The target was the chemotaxis protein CheZ from Methylocella, possibly a single domain of it: MTAHSKPDAGSLHAPMADVLDRVAYELSQLSGSLSHVETLVGPLILKAARRDAQLVRQIQDLDHIRQKMQALADFLAALALGAPDQCRVDAIAAARLINLADLAARLTFSDADKAARQGEWGDCELF

The starting antibody Fv, with its heavy chain (HC) and light chain (LC) each numbered sequentially, was: VH: EVQLVESGGGLVQPGGSLRLSCAASGFTISTREMHWVRQAPGKGLEWVAAIDVYDGSTYYADSVKGRFTISADTSKNTAYLQMNSLRAEDTAVYYCSRLRVAAGFVVWGQGTLVTVSS VL: DIQMTQSPSSLSASVGDRVTITCRASQDVNNFLAWYQQKPGKAPKLLIYSASNLLSGVPSRFSGSRSGTDFTLTISSLQPEDFATYYCQQSFNYPYTFGQGTKVEIK

Computed backbone of the complex, before any changes:
């Protein structure tokens, strides 16, 4: 019988599965935002640059970055789905490395940016 | 292992109240989003309410806003749905579920039937 | 609110058939689209998340795809245990919304 089959006073740490899930969500949102930027900007750059081969290659590199970002999101989501709930990490300490307050809040389960995560503020609501 | 069990359903008259419970086992709800989804007999799924248990933020479908209140008690590892001013159209099986924001509703209870009838 | 329009509402098929179910979002939901299977008297069960990713333990005969706001669930060779109702669901914006469902019945 192991001494650590139950949660203890260290419950201030977040489940690793929940942290991985939140990071996967953020990366998927970034992938979608990058795809939107590519849709708006790519044709304009190609038209203005008269099909400069280096500029075309740079746009293709952007798509590869987006694809990698989505692949990492998918990987982290799968890890989160399989991670045991007993495995806990100090998300607050890790979030101190993040200079973007809204992102740090979302990764530490603050409610400050719930509306932004859902897209509601940018899609259909007045400011 | 990982389980959600709903309770508190039953027969109630229009205008009445019920409180549903969703007891979780095999995981703690303290950092999770807990949701209620309902299904009227012979109909599809309808999202009802959500609580982010960590910070207490709540969200409601327009059809239940002002009448239903979602809450959680982390010491009992249980989420609740207080349903007031019940109407016939609230008749449904009520499921609770745990959301993974990067995936979806990954854990569901078996549901509890609420019947609103004269 | 984002409306999810699912078609067909029902279909009849034989074991071994290829089945395709479509779901259209009324506005962009990015990849935040999930597919669920529900059998009579049971809770829904997640099959596919992020439009195309199979949940662990889901048979490989299930697949999902996306083209813009159009999403497709495909069962490549229908099995007896696949007769159920299928729902799509977006998790991009509150309120989260489901398609109206597609009942897959034995022919």
């Amino acid at each position: 019988m192991t001494a650590h089959s139950k949660p203890d006073a260290g419950s201030l740490h977040a489940p690793m599965a929940d942290v991985l899930d939140r990071v996967a969500y953020e990366l998927s949102q970034l992938s979608g935002s990058l795809s939107h930027v590519e849709t708006l900007v790519g044709p304009l750059i190609l038209k203005a640059a008269r099909r400069d081969a280096q500029l075309v290659r740079q746009i293709q590199d952007l798509d590869h970055i987006r694809q990698k970002m989505q692949a990492l999101a998918d990987f982290l989501a799968a890890l989160a789905l399989g991670a045991p709930d007993q495995c806990r990490v100090d998300a607050i300490a890790a979030a101190r490395l993040i200079n973007l307050a809204d992102l740090a809040a979302r990764l530490t389960f603050s409610d400050a940016d719930k509306a932004a995560r859902q897209g509601e503020w940018g899609d259909c609501e007045l400011f | 292992e990982v389980q959600l069990v709903e309770s508190g359903g039953g027969l109630v008259q229009p205008g009445g109240s019920l409180r549903l419970s969703c007891a979780a086992s095999g995981f703690t709800i303290s950092t999770r989003e807990m949701h209620w989804v309902r299904q009227a007999p012979g109909k599809g799924l309808e999202w009802v309410a959500a609580i982010d248990v960590y910070d207490g933020s709540t969200y409601y479908a327009d059809s239940v806003k002002g009448r239903f209140t979602i809450s959680a008690d982390t010491s009992k590892n249980t989420a609740y749905l207080q349903m007031n001013s019940l109407r016939a159209e609230d008749t449904a099986v009520y499921y609770c579920s745990r959301l993974r924001v990067a995936a979806g509703f990954v854990v569901w209870g078996q549901g509890t039937l609420v019947t609103v009838s004269s | 609110d984002i409306q999810m329009t699912q078609s067909p509402s029902s279909l009849s098929a034989s074991v071994g058939d290829r089945v395709t179910i479509t779901c259209r979002a009324s506005q962009d939901v990015n990849n935040f689209l999930a597919w669920y299977q529900q059998k009579p008297g049971k809770a829904p069960k997640l099959l596919i998340y992020s439009a195309s990713n199979l949940l662990s333990g889901v048979p490989s005969r299930f697949s999902g795809s996306r083209s813009g706001t159009d999403f497709t669930l495909t069962i490549s060779s229908l099995q007896p245990e696949d007769f159920a109702t299928y729902y799509c669901q977006q998790s991009f914006n509150y309120p989260y919304t489901f398609g109206q469902g597609t009942k897959v019945e034995i022919k």

All structures and effects on binding described here were computed predictions, not measurements.

## Design 1: HC D52N, LC Y49W

HC Asp52, in CDR-H2, formed a salt bridge with target Arg22, and the framework residue LC Tyr49 rested against target Leu81. Substituting both was predicted to be advantageous, and this design became the parent.

The pose shifted, leaving Asn52 without a steady contact, while Trp49 spread across target Asp74, Ala77, Ala78 and Leu81. The larger ring plausibly suited this alanine-rich helical surface, although neither substitution was tested alone.

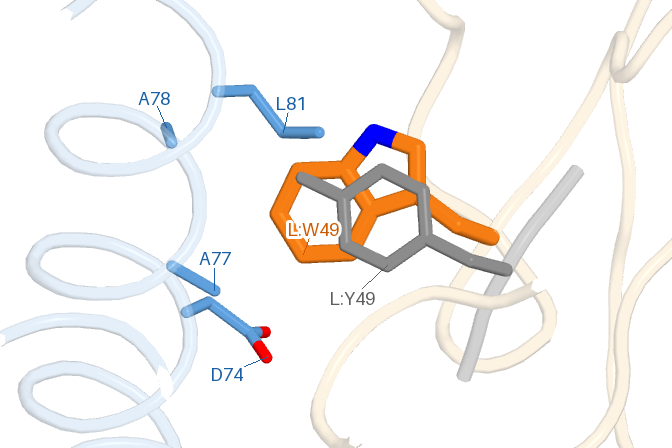
LC Y49W is shown with the old side chain in gray, the new one in orange, and target Asp74, Ala77, Ala78 and Leu81 in blue. The close-ups each come from a single predicted structure, whose polar contacts are dashed; the text follows the consensus of the predictions, so the two can differ.

## Design 2: HC D55K

HC Asp55, in CDR-H2, lay against another acid, target Asp111. Lysine came out ahead in the prediction and was carried forward. It kept the contact and added a salt bridge, so the gain probably came from turning repulsion into attraction in this pose.

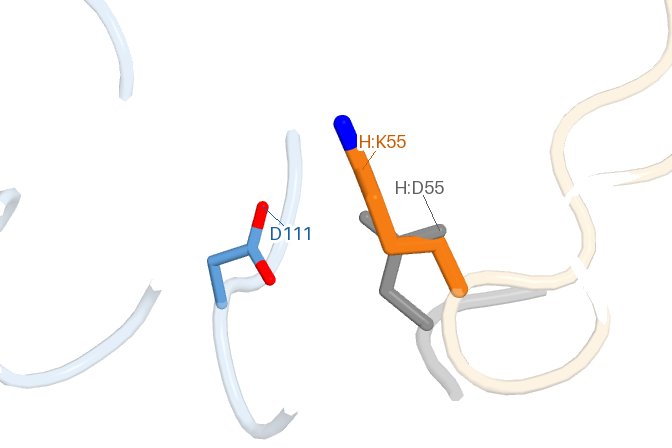
HC D55K is shown beside target Asp111.

## Design 3: HC T31R, Y54L, V101F

HC Thr31 hydrogen-bonded to target Asp18 and, like HC Tyr54, touched target Phe109. In CDR-H3, HC Val101 contacted target Asp21 and Tyr25. The three substitutions together were predicted to be damaging, and the parent stayed.

In a shifted pose, Leu54 and Phe101 kept their predecessors' partners, but Arg31 lay on target Ala14 and Phe109. Losing the Asp18 bond may have contributed.

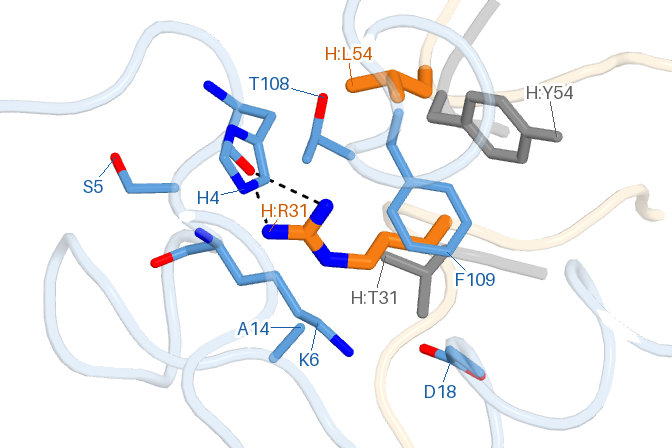
HC T31R and Y54L are shown with target residues including Ala14, Asp18 and Phe109.

## Design 4: HC R32A, K55D, V101L

HC Arg32, in CDR-H1, formed salt bridges with target Asp18 and Asp85. HC Lys55 paired with target Asp111, and HC Val101 lay against target Asp21 and Tyr25. This design came out far ahead in the prediction and became the parent.

The binder settled differently. Ala32 only grazed Asp18, and Leu101 packed against target Arg22 and Tyr25. The restored Asp55 touched target Ser110 and hydrogen-bonded to the Asp111 backbone despite the like charges. HC Arg98 and Arg100 lost their bridges to Asp85, while HC Thr28 gained hydrogen bonds to it and to target Arg88. The new arrangement apparently outweighed several lost salt bridges, but no single substitution could be credited.

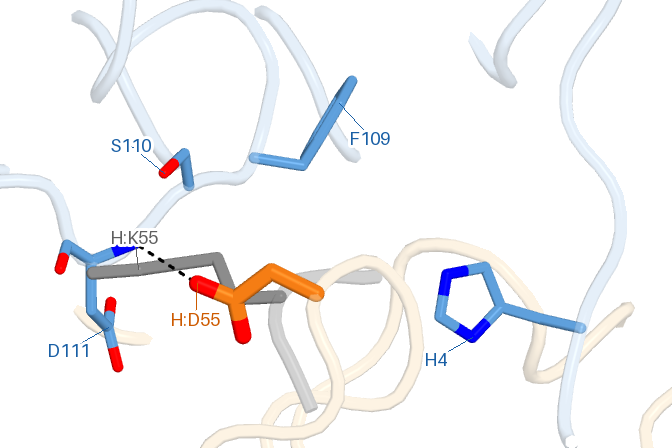
HC K55D is shown near target Phe109, Ser110 and Asp111, with the old binder laid onto the new pose.

## Design 5: HC L101N

HC Leu101 packed against target Arg22 and Tyr25, its backbone bonding to target Asp21. Asparagine fell behind the parent in the prediction and was dropped.

The backbone bond and Tyr25 contact survived, but the Arg22 contact did not. The pose shifted, breaking the salt bridge from HC Glu33 to target Arg117. A polar amide probably fitted less well than leucine against an aromatic ring and an arginine's hydrocarbon stem.

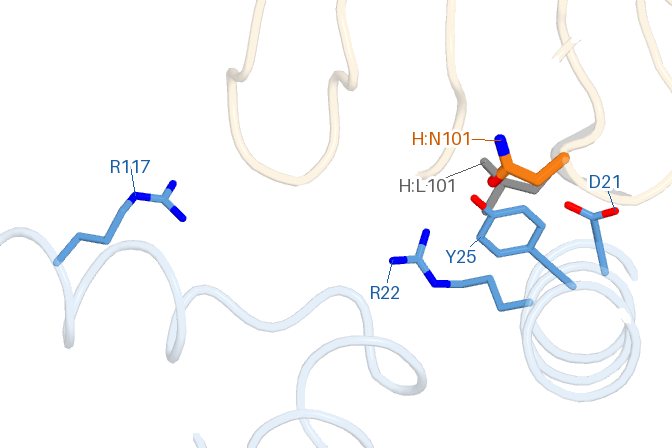
HC L101N is shown with target Asp21, Arg22, Tyr25 and Arg117.

## Design 6: HC D55R, S57H, A102H

HC Asp55 engaged target Ser110 and Asp111, and HC Ser57 brushed Asp111. HC Ala102 sat against target Ala24, with a backbone bond to target Asp21. The combination was predicted to be severely damaging and was discarded.

With the pose altered, Arg55 lay by the like-charged target Arg106, and His57 found no stable partner. His102 kept its contacts and also reached target Ser28 and Ala77. Its bulk may have displaced the binder, though the Arg55 repulsion was another candidate.

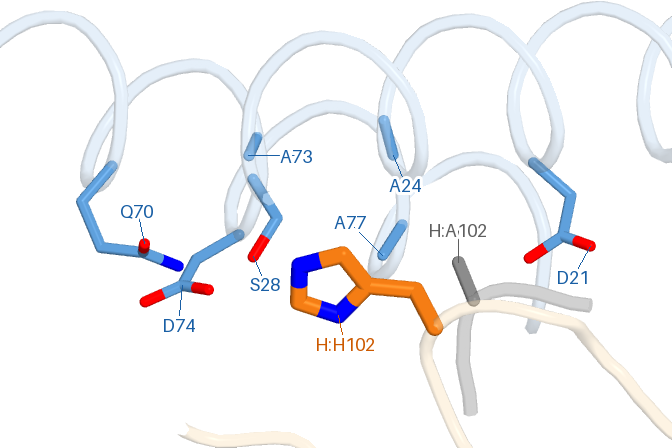
HC A102H is shown among target residues including Asp21, Ala24, Ser28 and Ala77.

## Design 7: HC Y54G, L101V

HC Tyr54 covered target Lys6, Leu12 and Phe109, while HC Leu101 met target Arg22 and Tyr25. The pair came out behind in the prediction, leaving the parent in place.

Gly54 hardly reached Phe109, and Val101 packed on target Asp21 and Tyr25 but not Arg22. HC Asn52 also lost the hydrogen bonds it made in the parent to target Phe109 and Asp111. Both smaller residues likely gave up useful packing.

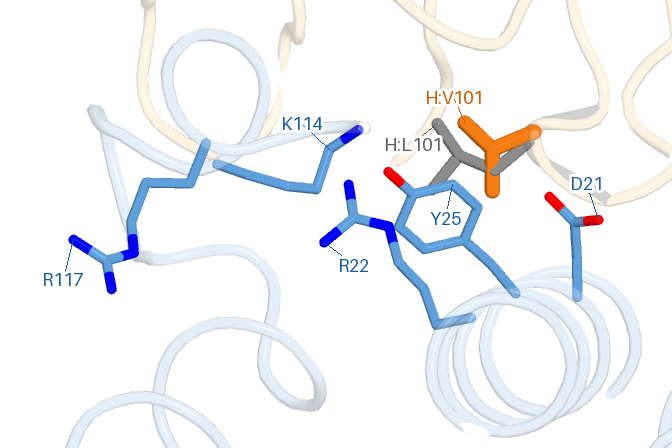
HC L101V is shown with target residues including Asp21, Arg22 and Tyr25.

## Design 8: HC T58D

HC Thr58, in CDR-H2, bonded to target Lys114 through its backbone. Aspartate was predicted to be tolerated, with no clear gain, and was not kept. It preserved the bond and added a salt bridge to Lys114, which perhaps only repaid the cost of stripping water from two charges.

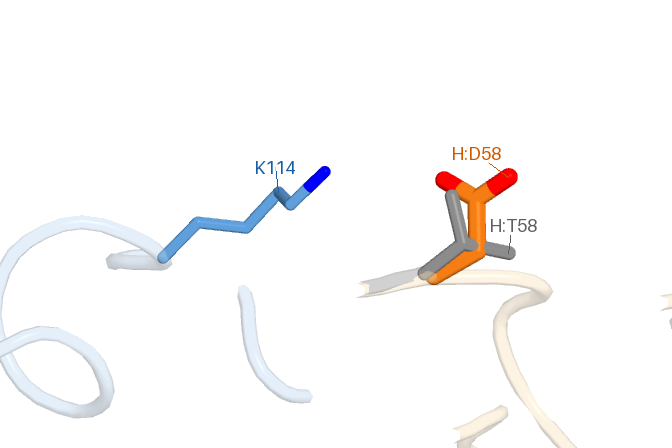
HC T58D is shown beside target Lys114.

## Design 9: HC T28H

HC Thr28 hydrogen-bonded to target Arg88 and, through its backbone, to target Asp85. The prediction put histidine behind, so threonine remained. His28 made only glancing contact with either partner, and the pose moved, costing HC Asn52 its bonds to target Phe109 and Asp111. A small hydroxyl side chain seemed to fit better here than a ring.

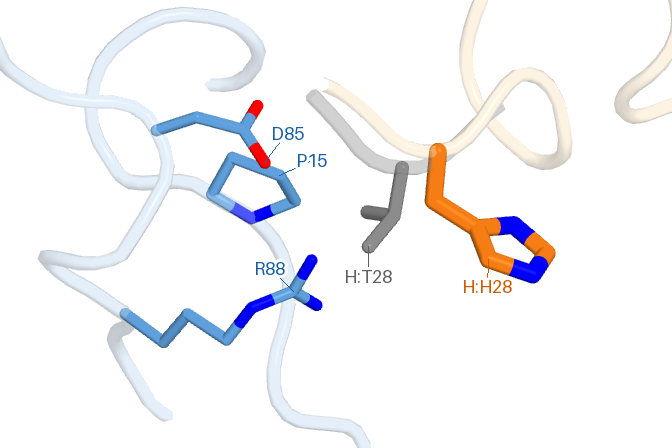
HC T28H is shown with target Pro15, Asp85 and Arg88.

## Design 10: HC Y59W, LC S50T

HC Tyr59 hydrogen-bonded to target Asp111 and lay along target Lys114, Arg117 and Gln118. LC Ser50, in CDR-L2, bonded to target Asp74. The design came out about level in the prediction, and the parent was retained.

Trp59 touched only Asp111, and Thr50 scarcely met Asp74. The contacts did not explain why these losses cost so little.

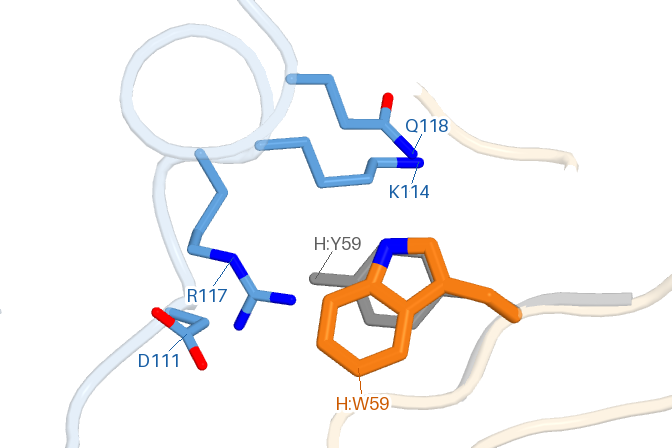
HC Y59W is shown with target Asp111, Lys114, Arg117 and Gln118.

## Design 11: HC N52D, LC W49Y

HC Asn52 bonded to target Asp111 and the target Phe109 backbone, while LC Trp49 covered the target helix from Asp74 to Leu81. Restoring both starting residues was predicted to be damaging, so the parent stood.

Asp52 regained its salt bridge with target Arg22 and touched target Lys114, but lacked the asparagine's hydrogen bonds. Tyr49 reached only Leu81, and LC Ser50 lost its bond to Asp74. This echoed Design 1, again without separating the two positions.

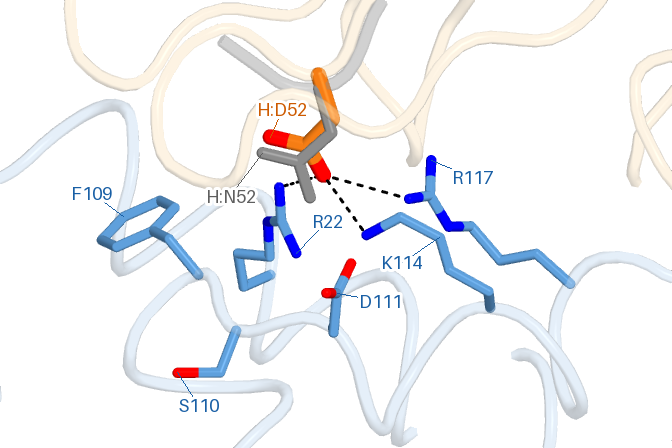
HC N52D is shown with target residues including Arg22, Phe109, Asp111 and Lys114.

## Design 12: HC R98D, A102V

In CDR-H3, HC Arg98 formed a salt bridge with target Asp18, and HC Ala102 contacted target Asp21 and Ala24. These substitutions came out far behind in the prediction and were set aside.

The pose changed, and Asp98 had no lasting contact. Val102 touched target Ala24, Tyr25 and Ala77 but lost the backbone bond to Asp21. Reversing a charge near an acidic patch and crowding the helix were both plausible causes.

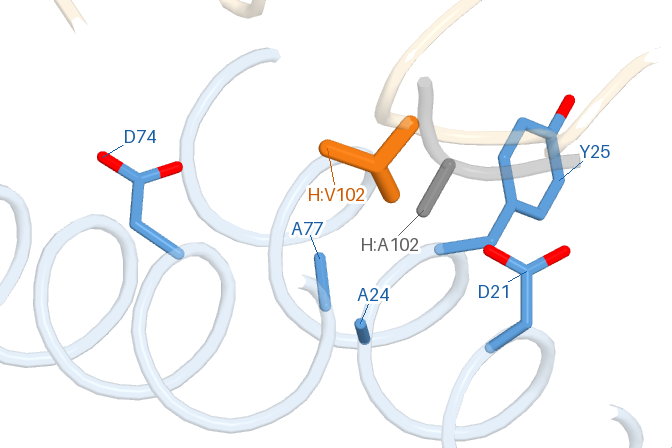
HC A102V is shown with target residues including Asp21, Ala24, Tyr25 and Ala77.

## Design 13: HC T28R, LC N31L

HC Thr28 bonded to target Asp85 and Arg88, and LC Asn31, in CDR-L1, bonded to target Gln70. Replacing both was predicted to be strongly damaging, and neither change was kept.

Arg28 retained the backbone bond to Asp85 but lost the like-charged Arg88, while Leu31 touched Gln70 without bonding. The pose shifted, and HC Asn52 again lost its hydrogen bonds. Removing two well-matched polar side chains was the likely cost.

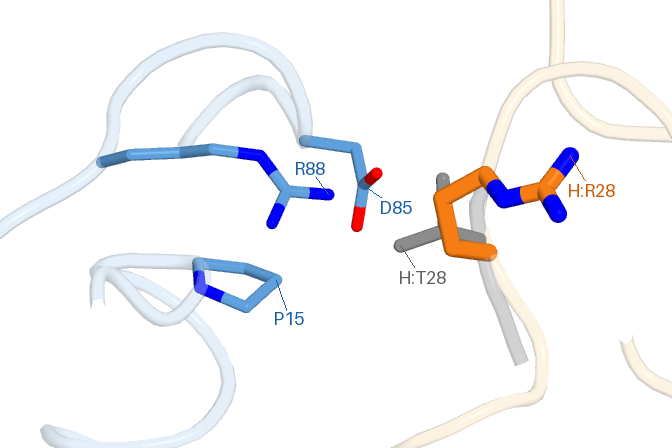
HC T28R is shown with target Pro15, Asp85 and Arg88.

## Design 14: HC D55L, LC Y94F

HC Asp55 held target Ser110 and Asp111. LC Tyr94, in CDR-L3, packed against target Arg117 and made both backbone and side-chain hydrogen bonds to it. The prediction placed this design far behind the parent, which stayed.

Neither new residue kept a steady contact in the shifted pose, and HC Glu33 lost its bridge to Arg117. This stretch of the target appeared to need polar partners.

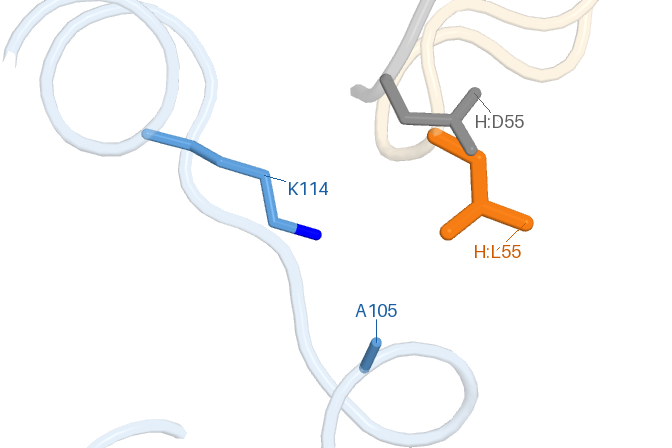
HC D55L is shown with target Ala105 and Lys114, with the old binder laid onto the new pose.

## Design 15: HC L101F, LC F32Y, LC Y94D

HC Leu101 contacted target Arg22 and Tyr25, LC Phe32 lay on target Tyr25, Ser28 and Gln29, and LC Tyr94 held target Arg117. Together the substitutions were predicted to be damaging and were not adopted.

Phe101 kept the same partners, and Tyr32 added hydrogen bonds to Tyr25 and Gln29. Asp94 traded the tyrosine's hydrogen bonds for a salt bridge, while LC Asn93 lost touch with target Gln118. The CDR-L3 losses may have outweighed the gains, but the contacts did not settle it.

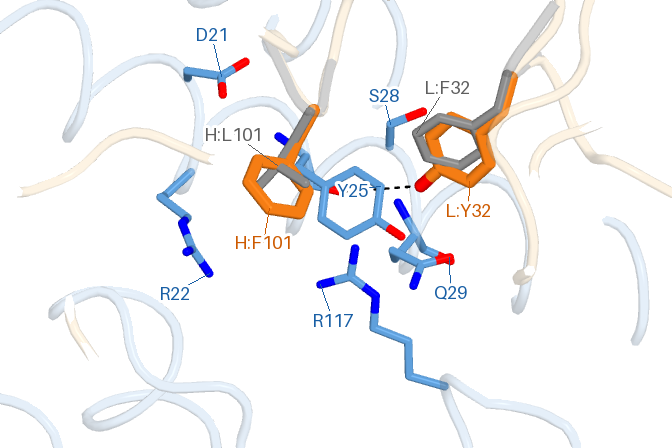
LC F32Y and HC L101F are shown with target residues including Arg22, Tyr25, Ser28 and Gln29.

## What the predictions favored

Design 4 was the best overall, far ahead of the start in the prediction and with a confidently modelled interface. It carried HC R32A, D52N and V101L and LC Y49W, and its sequence was: VH: EVQLVESGGGLVQPGGSLRLSCAASGFTISTAEMHWVRQAPGKGLEWVAAINVYDGSTYYADSVKGRFTISADTSKNTAYLQMNSLRAEDTAVYYCSRLRLAAGFVVWGQGTLVTVSS VL: DIQMTQSPSSLSASVGDRVTITCRASQDVNNFLAWYQQKPGKAPKLLIWSASNLLSGVPSRFSGSRSGTDFTLTISSLQPEDFATYYCQQSFNYPYTFGQGTKVEIK

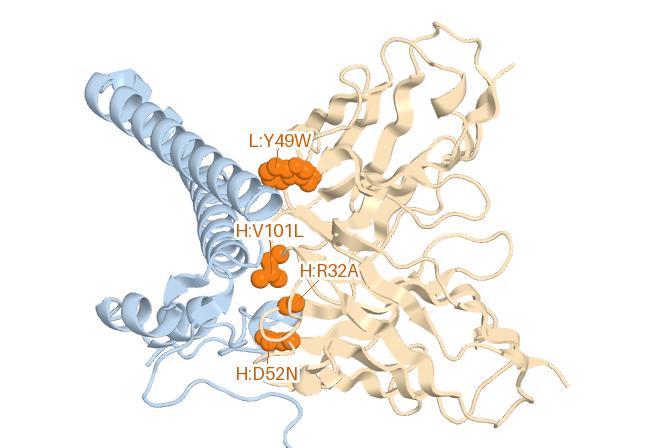
The final complex is shown with the target in pale blue, the binder in pale orange, and the side chains that differ from the start as orange spheres.

Along target Asp18 to Tyr25, the predictions favored arginines at HC 98 and 100 facing Asp18, a medium-sized hydrophobic residue at HC 101, and a small one at HC 102, with the last two bonding to Asp21 through their backbones. Broad aromatics accompanied the best designs: LC Trp49 over target Ala77 to Leu81, and HC Tyr54 over target Leu12 and Phe109.

Elsewhere, they favored hydrogen-bonding side chains: HC Thr28 for target Arg88, HC Asn52 and Asp55 for the target loop from Phe109 to Asp111, LC Asn31 for target Gln70, and LC Tyr94 for target Arg117. The preference at HC 55 seemed to depend on the pose, since lysine had helped earlier, and an extra salt bridge at HC 58 brought no clear benefit.

The clearest substitutions to avoid, each tested alone, were asparagine at HC 101 and histidine at HC 28. On evidence from combined substitutions only, the predictions also disfavored bulk at HC 102, an acid at HC 98, and nonpolar replacements for the hydrogen-bonding residues.